# Reading a minibinder interface on SixA

The surface this binder covers on SixA, a phosphohistidine phosphatase from Nitrospirota, is a largely hydrophobic stretch of strand with neighbouring helices and loops, bordered by charged side chains. A 67-residue minibinder meets it with a helix, a strand and loops of its own.

Target sequence: MECILIRHGIAVERDEWEGTDENRPLTERGKKRVRQAAAGLAALGCKPTHLFTSPFVRAYDTARLLRTVICPGLKMETREELAVGAKPEQLVSMLQALPSDAVVLCVGHEPFLGEVVSLLLCGKVLLNFPIKKAGAACIEMERKDRAGQCRLCWWVPPVQLRVLGKRARMKRQREPS

Starting binder sequence: MYEYKIPLDKKLPGLKKLEIMHHIYGLSKNTDPILILKFYKDNPEIVIESDSKELIEEVKNEILKMI

Computed backbone of the complex, before any changes:
């Protein structure tokens, strides 16, 4: 199974938002950057079978934008295991219940996603390795793997996803029809 | 796109992979060259992909200092 962990895009700053945190939205720049990063994920060969997201608006809207580019028509599911305040072990348990051939796209928050990555790769929660907004990490896990036994496939910052997407688009535009 | 594979005697611990990833991408300041680091499940190697041979050589040398 492959698990692709993605941090939501750029949102309105908390001190500039008068609503609840759950409803704090992406900025227009954040939406643009997410679409660009999605093109990069597609260029990496990302073909999800499952799409999970935090119910928080900034994560949900990130997932919706990703789906439009990467996997149109795939069911989106909101999961409390990805919400702010969730525990890494809860997400790991959810993932372990999925088919062994699943390719899972999960949209969430920091520091939670970094904690999940470190738990899966190192066997303990570490805070030194945050995923940047609209960045992603791919972890390969098998049902019998214990915490610390999973494998990092790749970890790509958002700027590199955008460059990959731009390069792939330019190649398609130069090919004769 | 150019590719260089750093062979390893054994698989790296997950913490070391994270440290390498975080260090190498911390050196990059939104440069134009593509830089992708990959780790494969079944091969004890680090794969460097870039459209710049110069960047591959620099990243290779940095990684070799860390392992």
């Amino acid at each position: 199974m492959e698990c692709i962990l993605i941090r939501h895009g750029i949102a309105v700053e908390r001190d500039e938002w008068e609503g609840t945190d759950e409803n704090r939205p992406l900025t227009e720049r954040g939406k643009k950057r997410v679409r660009q990063a999605a093109a990069g994920l597609a260029a990496l060969g990302c073909k999800p079978t499952h799409l999970f997201t935090s119910p928080f608006v900034r994560a949900y809207d990130t997932a919706r934008l990703l789906r439009t580019v990467i996997c149109p028509g795939l069911k989106m599911e909101t999961r409390e295991e990805l919400a702010v305040g969730a525990k890494p072990e809860q997400l790991v348990s959810m993932l372990q219940a999925l088919p062994s051939d699943a390719v899972v796209l999960c949209v969430g928050h920091e520091p939670f996603l970094g904690e999940v990555v470190s738990l899966l790769l190192c066997g303990k929660v570490l805070l030194n390795f945050p995923i940047k907004k609209a960045g992603a990490a791919c972890i390969e896990m098998e049902r019998k793997d214990r915490a610390g036994q999973c494998r990092l496939c790749w970890w790509v910052p958002p700027v590199q996803l955008r460059v990959l997407g731009k390069r792939a688009r330019m190649k398609r535009q130069r090919e004769p029809s | 796109m150019y590719e260089y594979k750093i062979p390893l005697d054994k698989k790296l611990p997950g913490l070391k992979k994270l440290e390498i990833m975080h260090h190498i991408y911390g050196l990059s300041k939104n440069t134009d060259p593509i830089l992708i680091l990959k780790f494969y499940k079944d091969n004890p190697e680090i794969v460097i992909e870039s459209d710049s041979k110069e960047l591959i050589e620099e990243v290779k040398n940095e990684i070799l200092k860390m392992i």

All structures and binding effects described here come from computation, and none has been measured in a laboratory. Each mutant is made from, and compared with, the current lead, initially the starting binder.

## 1. Y25F

What happens when Tyr25, in the binder's first helix, loses its hydroxyl?

Result: Predicted affinity decreases. Tyr25 rests against target Pro157, whereas the phenylalanine mutant cannot be placed reliably on the target. The hydroxyl seems to matter, though the contacts do not show why.

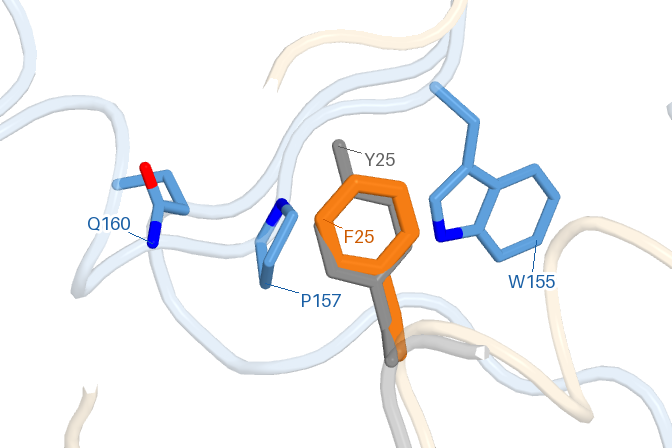
Y25F near target Trp155, Pro157 and Gln160, with the old side chain gray, the new one orange and target residues blue. Dashes in these pictures mark polar contacts in a single prediction; a bond that most other predictions lack is treated as absent in the text.

## 2. L15F+L35H+K41R

How does the binder fare with phenylalanine in its helix, and histidine and arginine in its loops?

Result: This mutant is expected to be a weaker binder. Phe15 keeps target Cys122 but loses Phe129, and His35 loses the backbone hydrogen bond to target Gln160. Arg41 forms salt bridges with target Glu140 and Asp145 but sits near the like-charged Arg151. Any of these could contribute.

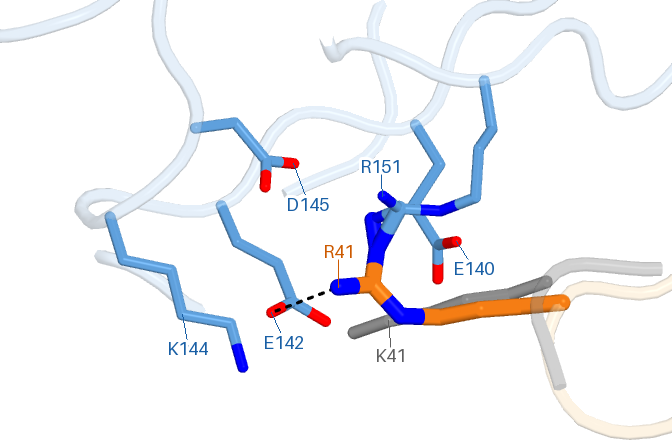
K41R among target Glu140, Glu142, Asp145 and Arg151.

## 3. K38Q+K41Q

What if binder Lys38, in a strand, and Lys41, in a loop, become neutral glutamines?

Result: Predicted affinity falls. In the current lead, Lys38 grazes target Cys153 and Trp154, while Lys41 pairs with target Glu140 and Glu142. Lost charge attraction is a possible cause, but the mutant's placement is too uncertain to tell.

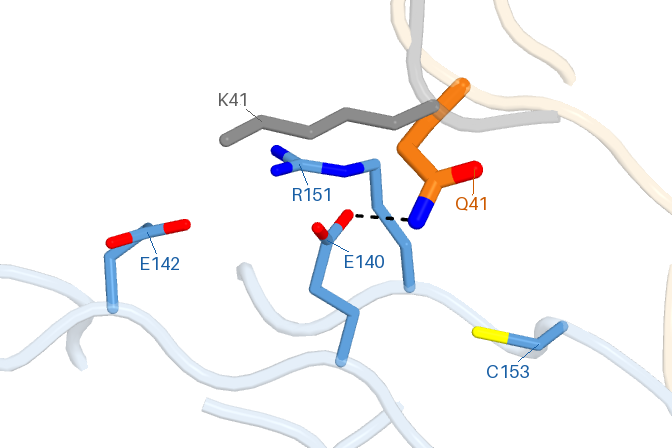
K41Q beside target Glu140, Glu142 and Arg151.

## 4. P33H+I34V

What follows when neighbouring binder loop residues change, proline to histidine and isoleucine to the smaller valine?

Result: Predicted affinity increases greatly, and this mutant becomes the current lead. Val34 retains target Leu164 and Arg167 and adds Val163. His33 gives up a backbone hydrogen bond to target Gln160, while binder Met21 gains target Leu152. The loop may settle better against the target helix, but neither replacement is tested alone here.

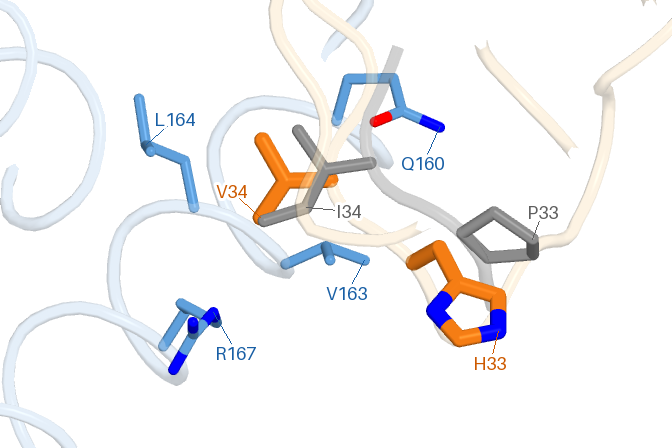
P33H+I34V with target Gln160, Val163, Leu164 and Arg167.

## 5. H33L+D51Y

Suppose binder loop positions 33 and 51 both become more hydrophobic: which way does the prediction move?

Result: A much weaker binder is expected. Tyr51 still touches target Arg167 but cannot make the salt bridge that Asp51 does. Leu33 restores the backbone hydrogen bond to target Gln160, which apparently cannot offset losing the charge pair, the histidine or both.

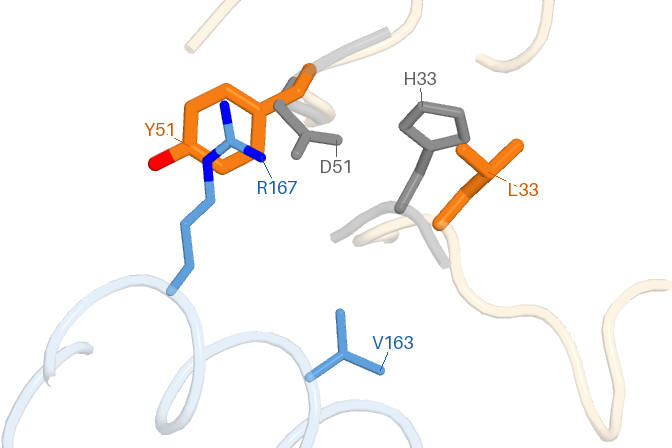
H33L+D51Y near target Val163 and Arg167.

## 6. M21S

What does trading a long methionine for a small, polar serine do in the binder's helix?

Result: Predicted affinity rises sharply, and M21S is carried forward. Met21 lies against target Leu152, Trp154 and Trp155, while Ser21 touches only Trp155. Binder Leu18 now reaches that tryptophan too, leaving target Val117. A smaller side chain plausibly lets the helix fit around the bulky indole ring.

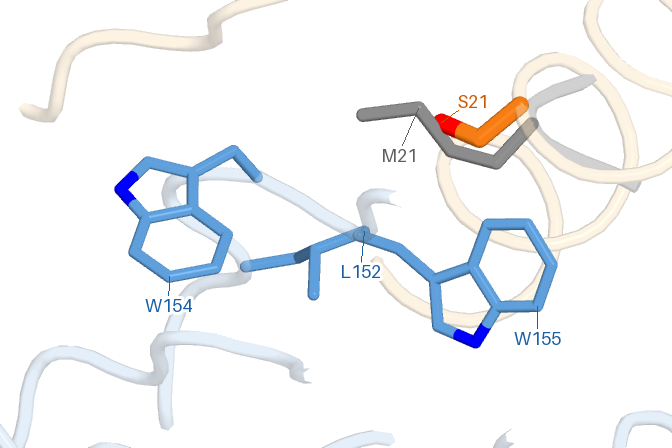
M21S with target Leu152, Trp154 and Trp155.

## 7. L15M+L35S+K41Y

How do methionine in the binder's helix and serine and tyrosine in its loops work together?

Result: The mutant is expected to bind far more weakly. In the current lead, Leu15 meets target Phe129, Leu35 makes a backbone hydrogen bond to target Gln160, and Lys41 pairs with target Glu142. No dependable bound arrangement emerges for the mutant, so the cause stays unresolved.

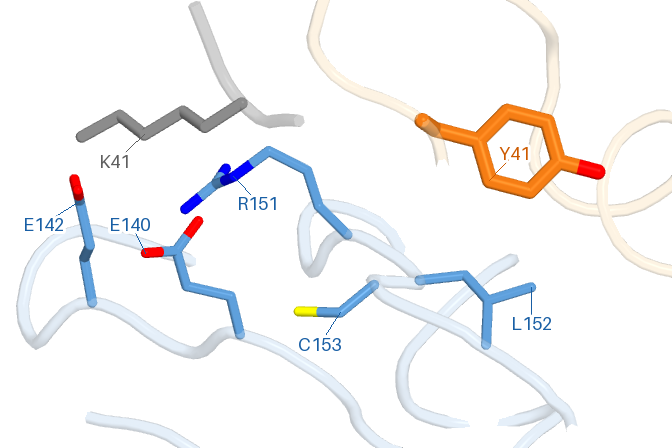
K41Y, laid onto the earlier design's pose, near target Glu140, Glu142 and Arg151.

## 8. L18I+E19F+Y25W

What if the binder's helix takes a beta-branched isoleucine, a phenylalanine and a tryptophan?

Result: Predicted affinity drops steeply. Ile18 loses target Leu152 and Trp155 while gaining Leu121, and Phe19 loses target Phe129. Trp25 gives up target Trp155 and Gln160 and picks up Lys132. Binder Ser21 also leaves Trp155, suggesting that the combination pulls the helix off this ring.

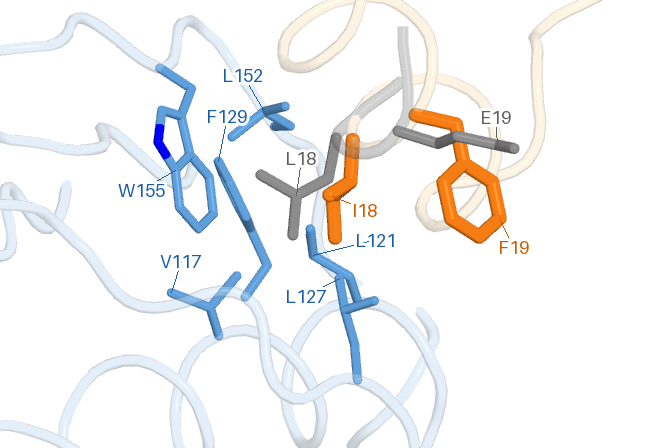
L18I+E19F among target Leu121, Phe129, Leu152 and Trp155.

## 9. H22F

Does it matter whether the ring at binder helix position 22 is polar?

Result: Predicted affinity is essentially unchanged, and the current lead stays. Phe22 keeps the histidine's contacts with target Phe129 and Trp155 and adds Pro130, while binder Leu15 gains target Leu126. Either flat ring seems to suit this aromatic patch.

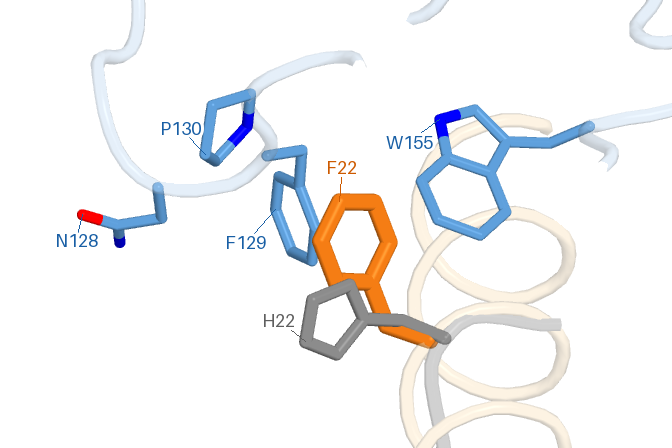
H22F beside target Phe129, Pro130 and Trp155.

## 10. L18M+Y25W

How does tryptophan at binder position 25 fare alongside a flexible methionine at 18?

Result: This is expected to be a much weaker binder. Met18 keeps target Phe129 but exchanges Leu152 and Trp155 for Leu121, and Trp25 retains only target Pro157. Losing Trp155 is again a plausible cause, though the replacements cannot be separated.

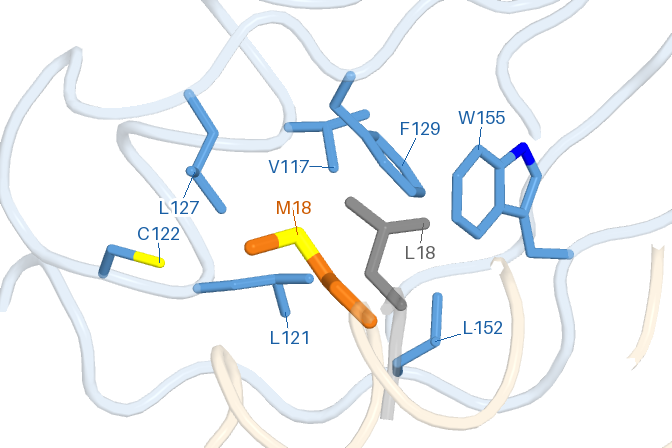
L18M with target Leu121, Phe129, Leu152 and Trp155.

## 11. L18M+L35Y+I36M

And if Met18 comes with a tyrosine in the binder's loop and a methionine in its strand?

Result: Predicted affinity decreases greatly. Met18 keeps the leucine's partners, and Tyr35 preserves the backbone hydrogen bond to target Gln160. Met36 trades target Leu164 for Leu44 and Trp154, and binder Lys41 leaves target Glu140. With so much retained, the contacts do not readily explain the drop.

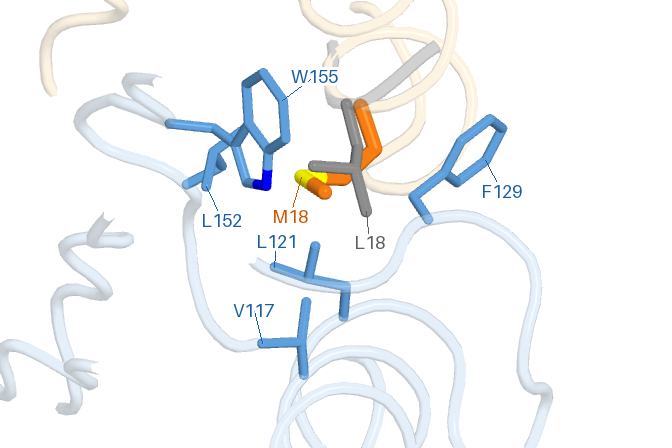
L18M near target Val117, Phe129, Leu152 and Trp155.

## 12. T31I+K41S+I46V

What comes of isoleucine and serine in the binder's loops, plus valine in its third strand?

Result: Predicted affinity holds about level, and nothing is carried forward. Ile31 leaves target Val159 and skims Val163, while position 46 has no lasting target contact. Ser41 loses the salt bridge to target Glu142 but hydrogen-bonds to Glu140, so a positive charge here appears dispensable.

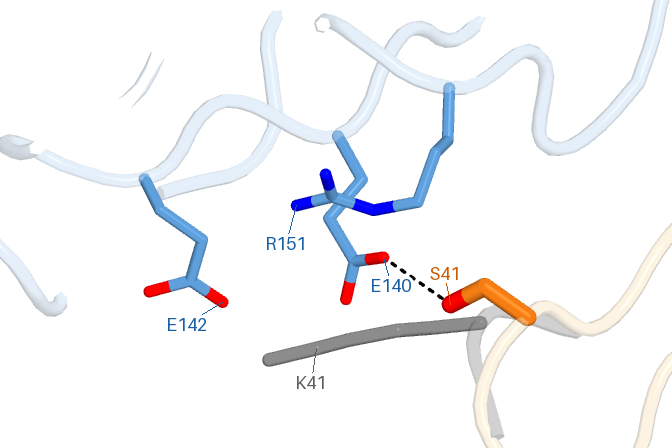
K41S beside target Glu140, Glu142 and Arg151.

## 13. K11D+S28Y+E45S

What about tyrosine in the binder's helix, with a charge reversed in a loop and another removed from a strand?

Result: The mutant is expected to be a stronger binder and becomes the current lead. Where Ser28 only brushes target Gln160, Tyr28 makes a backbone hydrogen bond to it. Binder Leu18 regains target Val117, while binder His22 loses target Trp155. The new bond may help, but Asp11 and Ser45, despite lacking steady target contacts, could act through charge or folding.

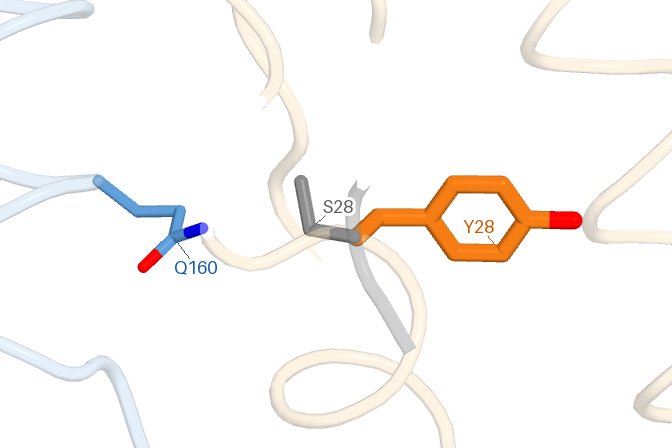
S28Y next to target Gln160.

## 14. L15E

What happens when binder helix residue Leu15 becomes a charged glutamate?

Result: Little changes in predicted affinity, and leucine is kept. Leu15 lies against target Cys122 and Phe129, whereas Glu15 meets target Leu126. This position may be peripheral enough for the charge to remain in water.

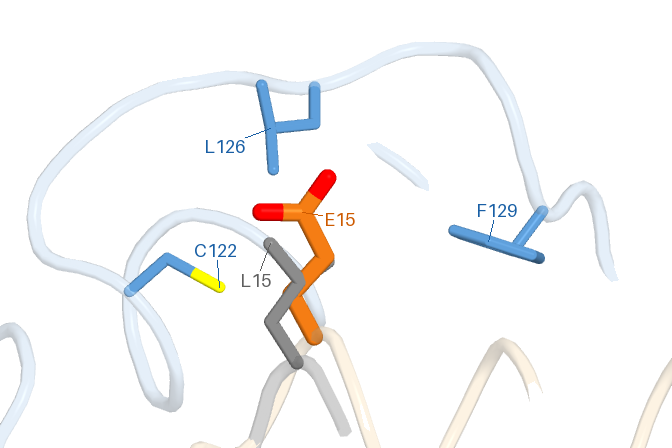
L15E among target Cys122, Leu126 and Phe129.

## 15. K17V+H22M

How does the binder's helix respond to valine at 17 and methionine at 22?

Result: Much weaker binding is predicted. Val17 keeps target Leu152, but Met22 shifts from target Phe129 to Trp155. Binder Leu18 loses target Val117 and Leu121, and binder Tyr28 loses its bond to target Gln160. The missing ring, valine's low helix propensity or both may be responsible.

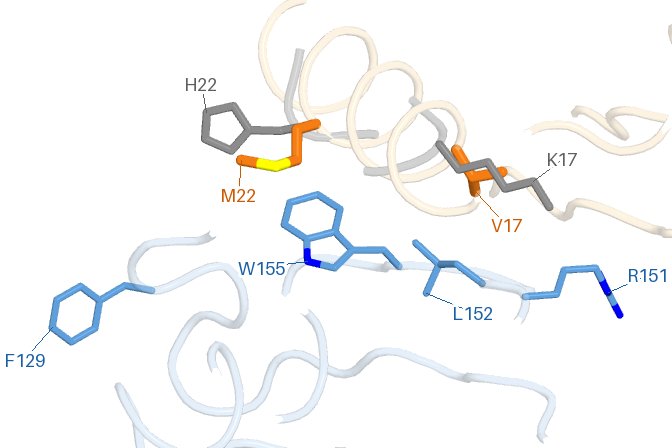
K17V+H22M with target Phe129, Leu152 and Trp155.

## 16. V34I

What if binder loop position 34 returns to isoleucine?

Result: Predicted affinity is about the same, so valine stays. Ile34 keeps target Leu164 and Arg167 but loses Val163, and binder Asp32 gains a backbone hydrogen bond to Arg167. This hints that P33H matters more in mutant 4, although the surrounding sequence now differs.

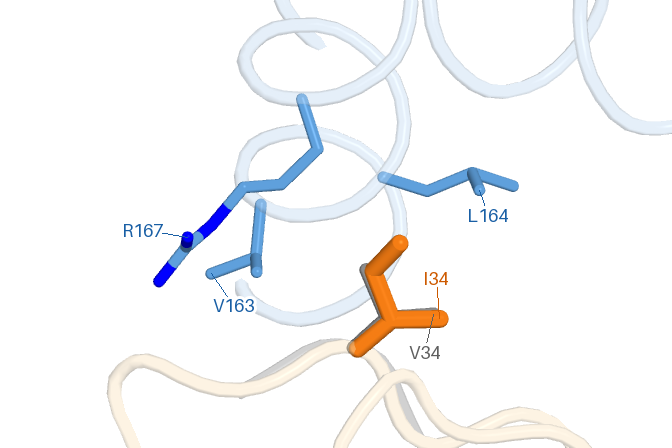
V34I near target Val163, Leu164 and Arg167.

## 17. Y40R

What does arginine do in place of Tyr40 in the binder's strand?

Result: The mutant is expected to bind about as well, and it is not adopted. Tyr40 only grazes target Arg151, and Arg40 finds no steady partner, so this position probably contributes little.

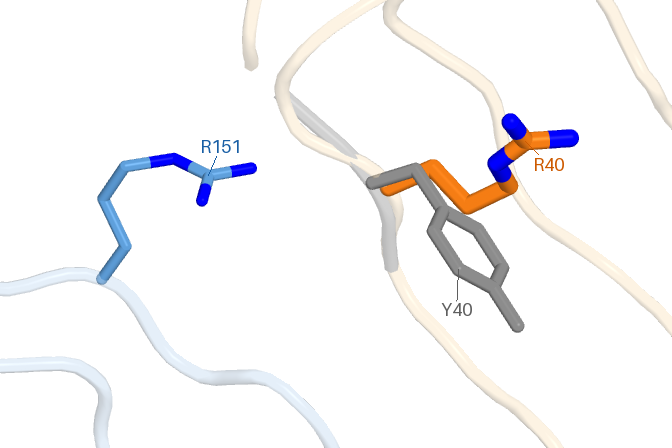
Y40R beside target Arg151.

## What the predictions favor on SixA

The best design overall is mutant 13, which carries K11D+M21S+S28Y+P33H+I34V+E45S relative to the start. It is expected to be a far stronger binder, and its interface is modelled with confidence.

Final binder sequence: MYEYKIPLDKDLPGLKKLEISHHIYGLYKNTDHVLILKFYKDNPSIVIESDSKELIEEVKNEILKMI

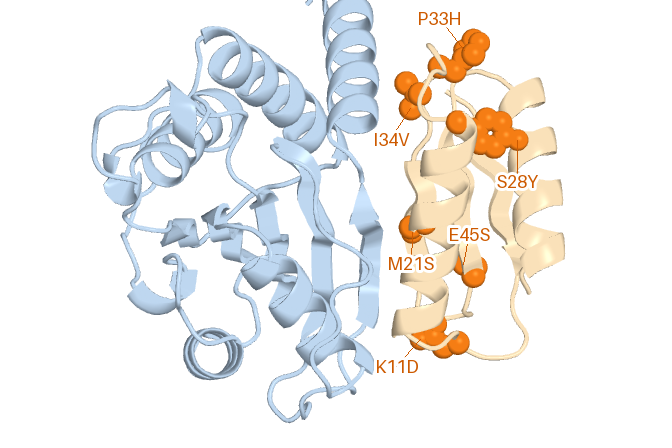
The whole final complex, with the target pale blue, the binder pale orange and side chains that differ from the start as orange spheres.

The predictions favor a binder helix fitted around target Phe129 and Trp155, with leucine at 18, a small serine at 21, a histidine or phenylalanine ring at 22 and tyrosine at 25. Alongside it, the binder's strand offers hydrophobic Ile36 and Phe39, the latter pairing backbone to backbone with target Cys153, though Phe39 is never varied.

Against the target helix bearing Gln160 and Arg167, the favored binder combines Tyr28, His33, valine or isoleucine at 34, and Asp51 for a salt bridge. The support for positions 28, 33 and 51 comes only from combined replacements. Binder positions 15, 40 and 41 tolerate some polar alternatives.

The predictions disfavor methionine at 21 and phenylalanine at 25, as well as the combinations that replace Leu18 or Leu35, put tryptophan at 25, remove the ring at 22 or lose Asp51. On this surface, they appear to reward fit more than added hydrophobic bulk.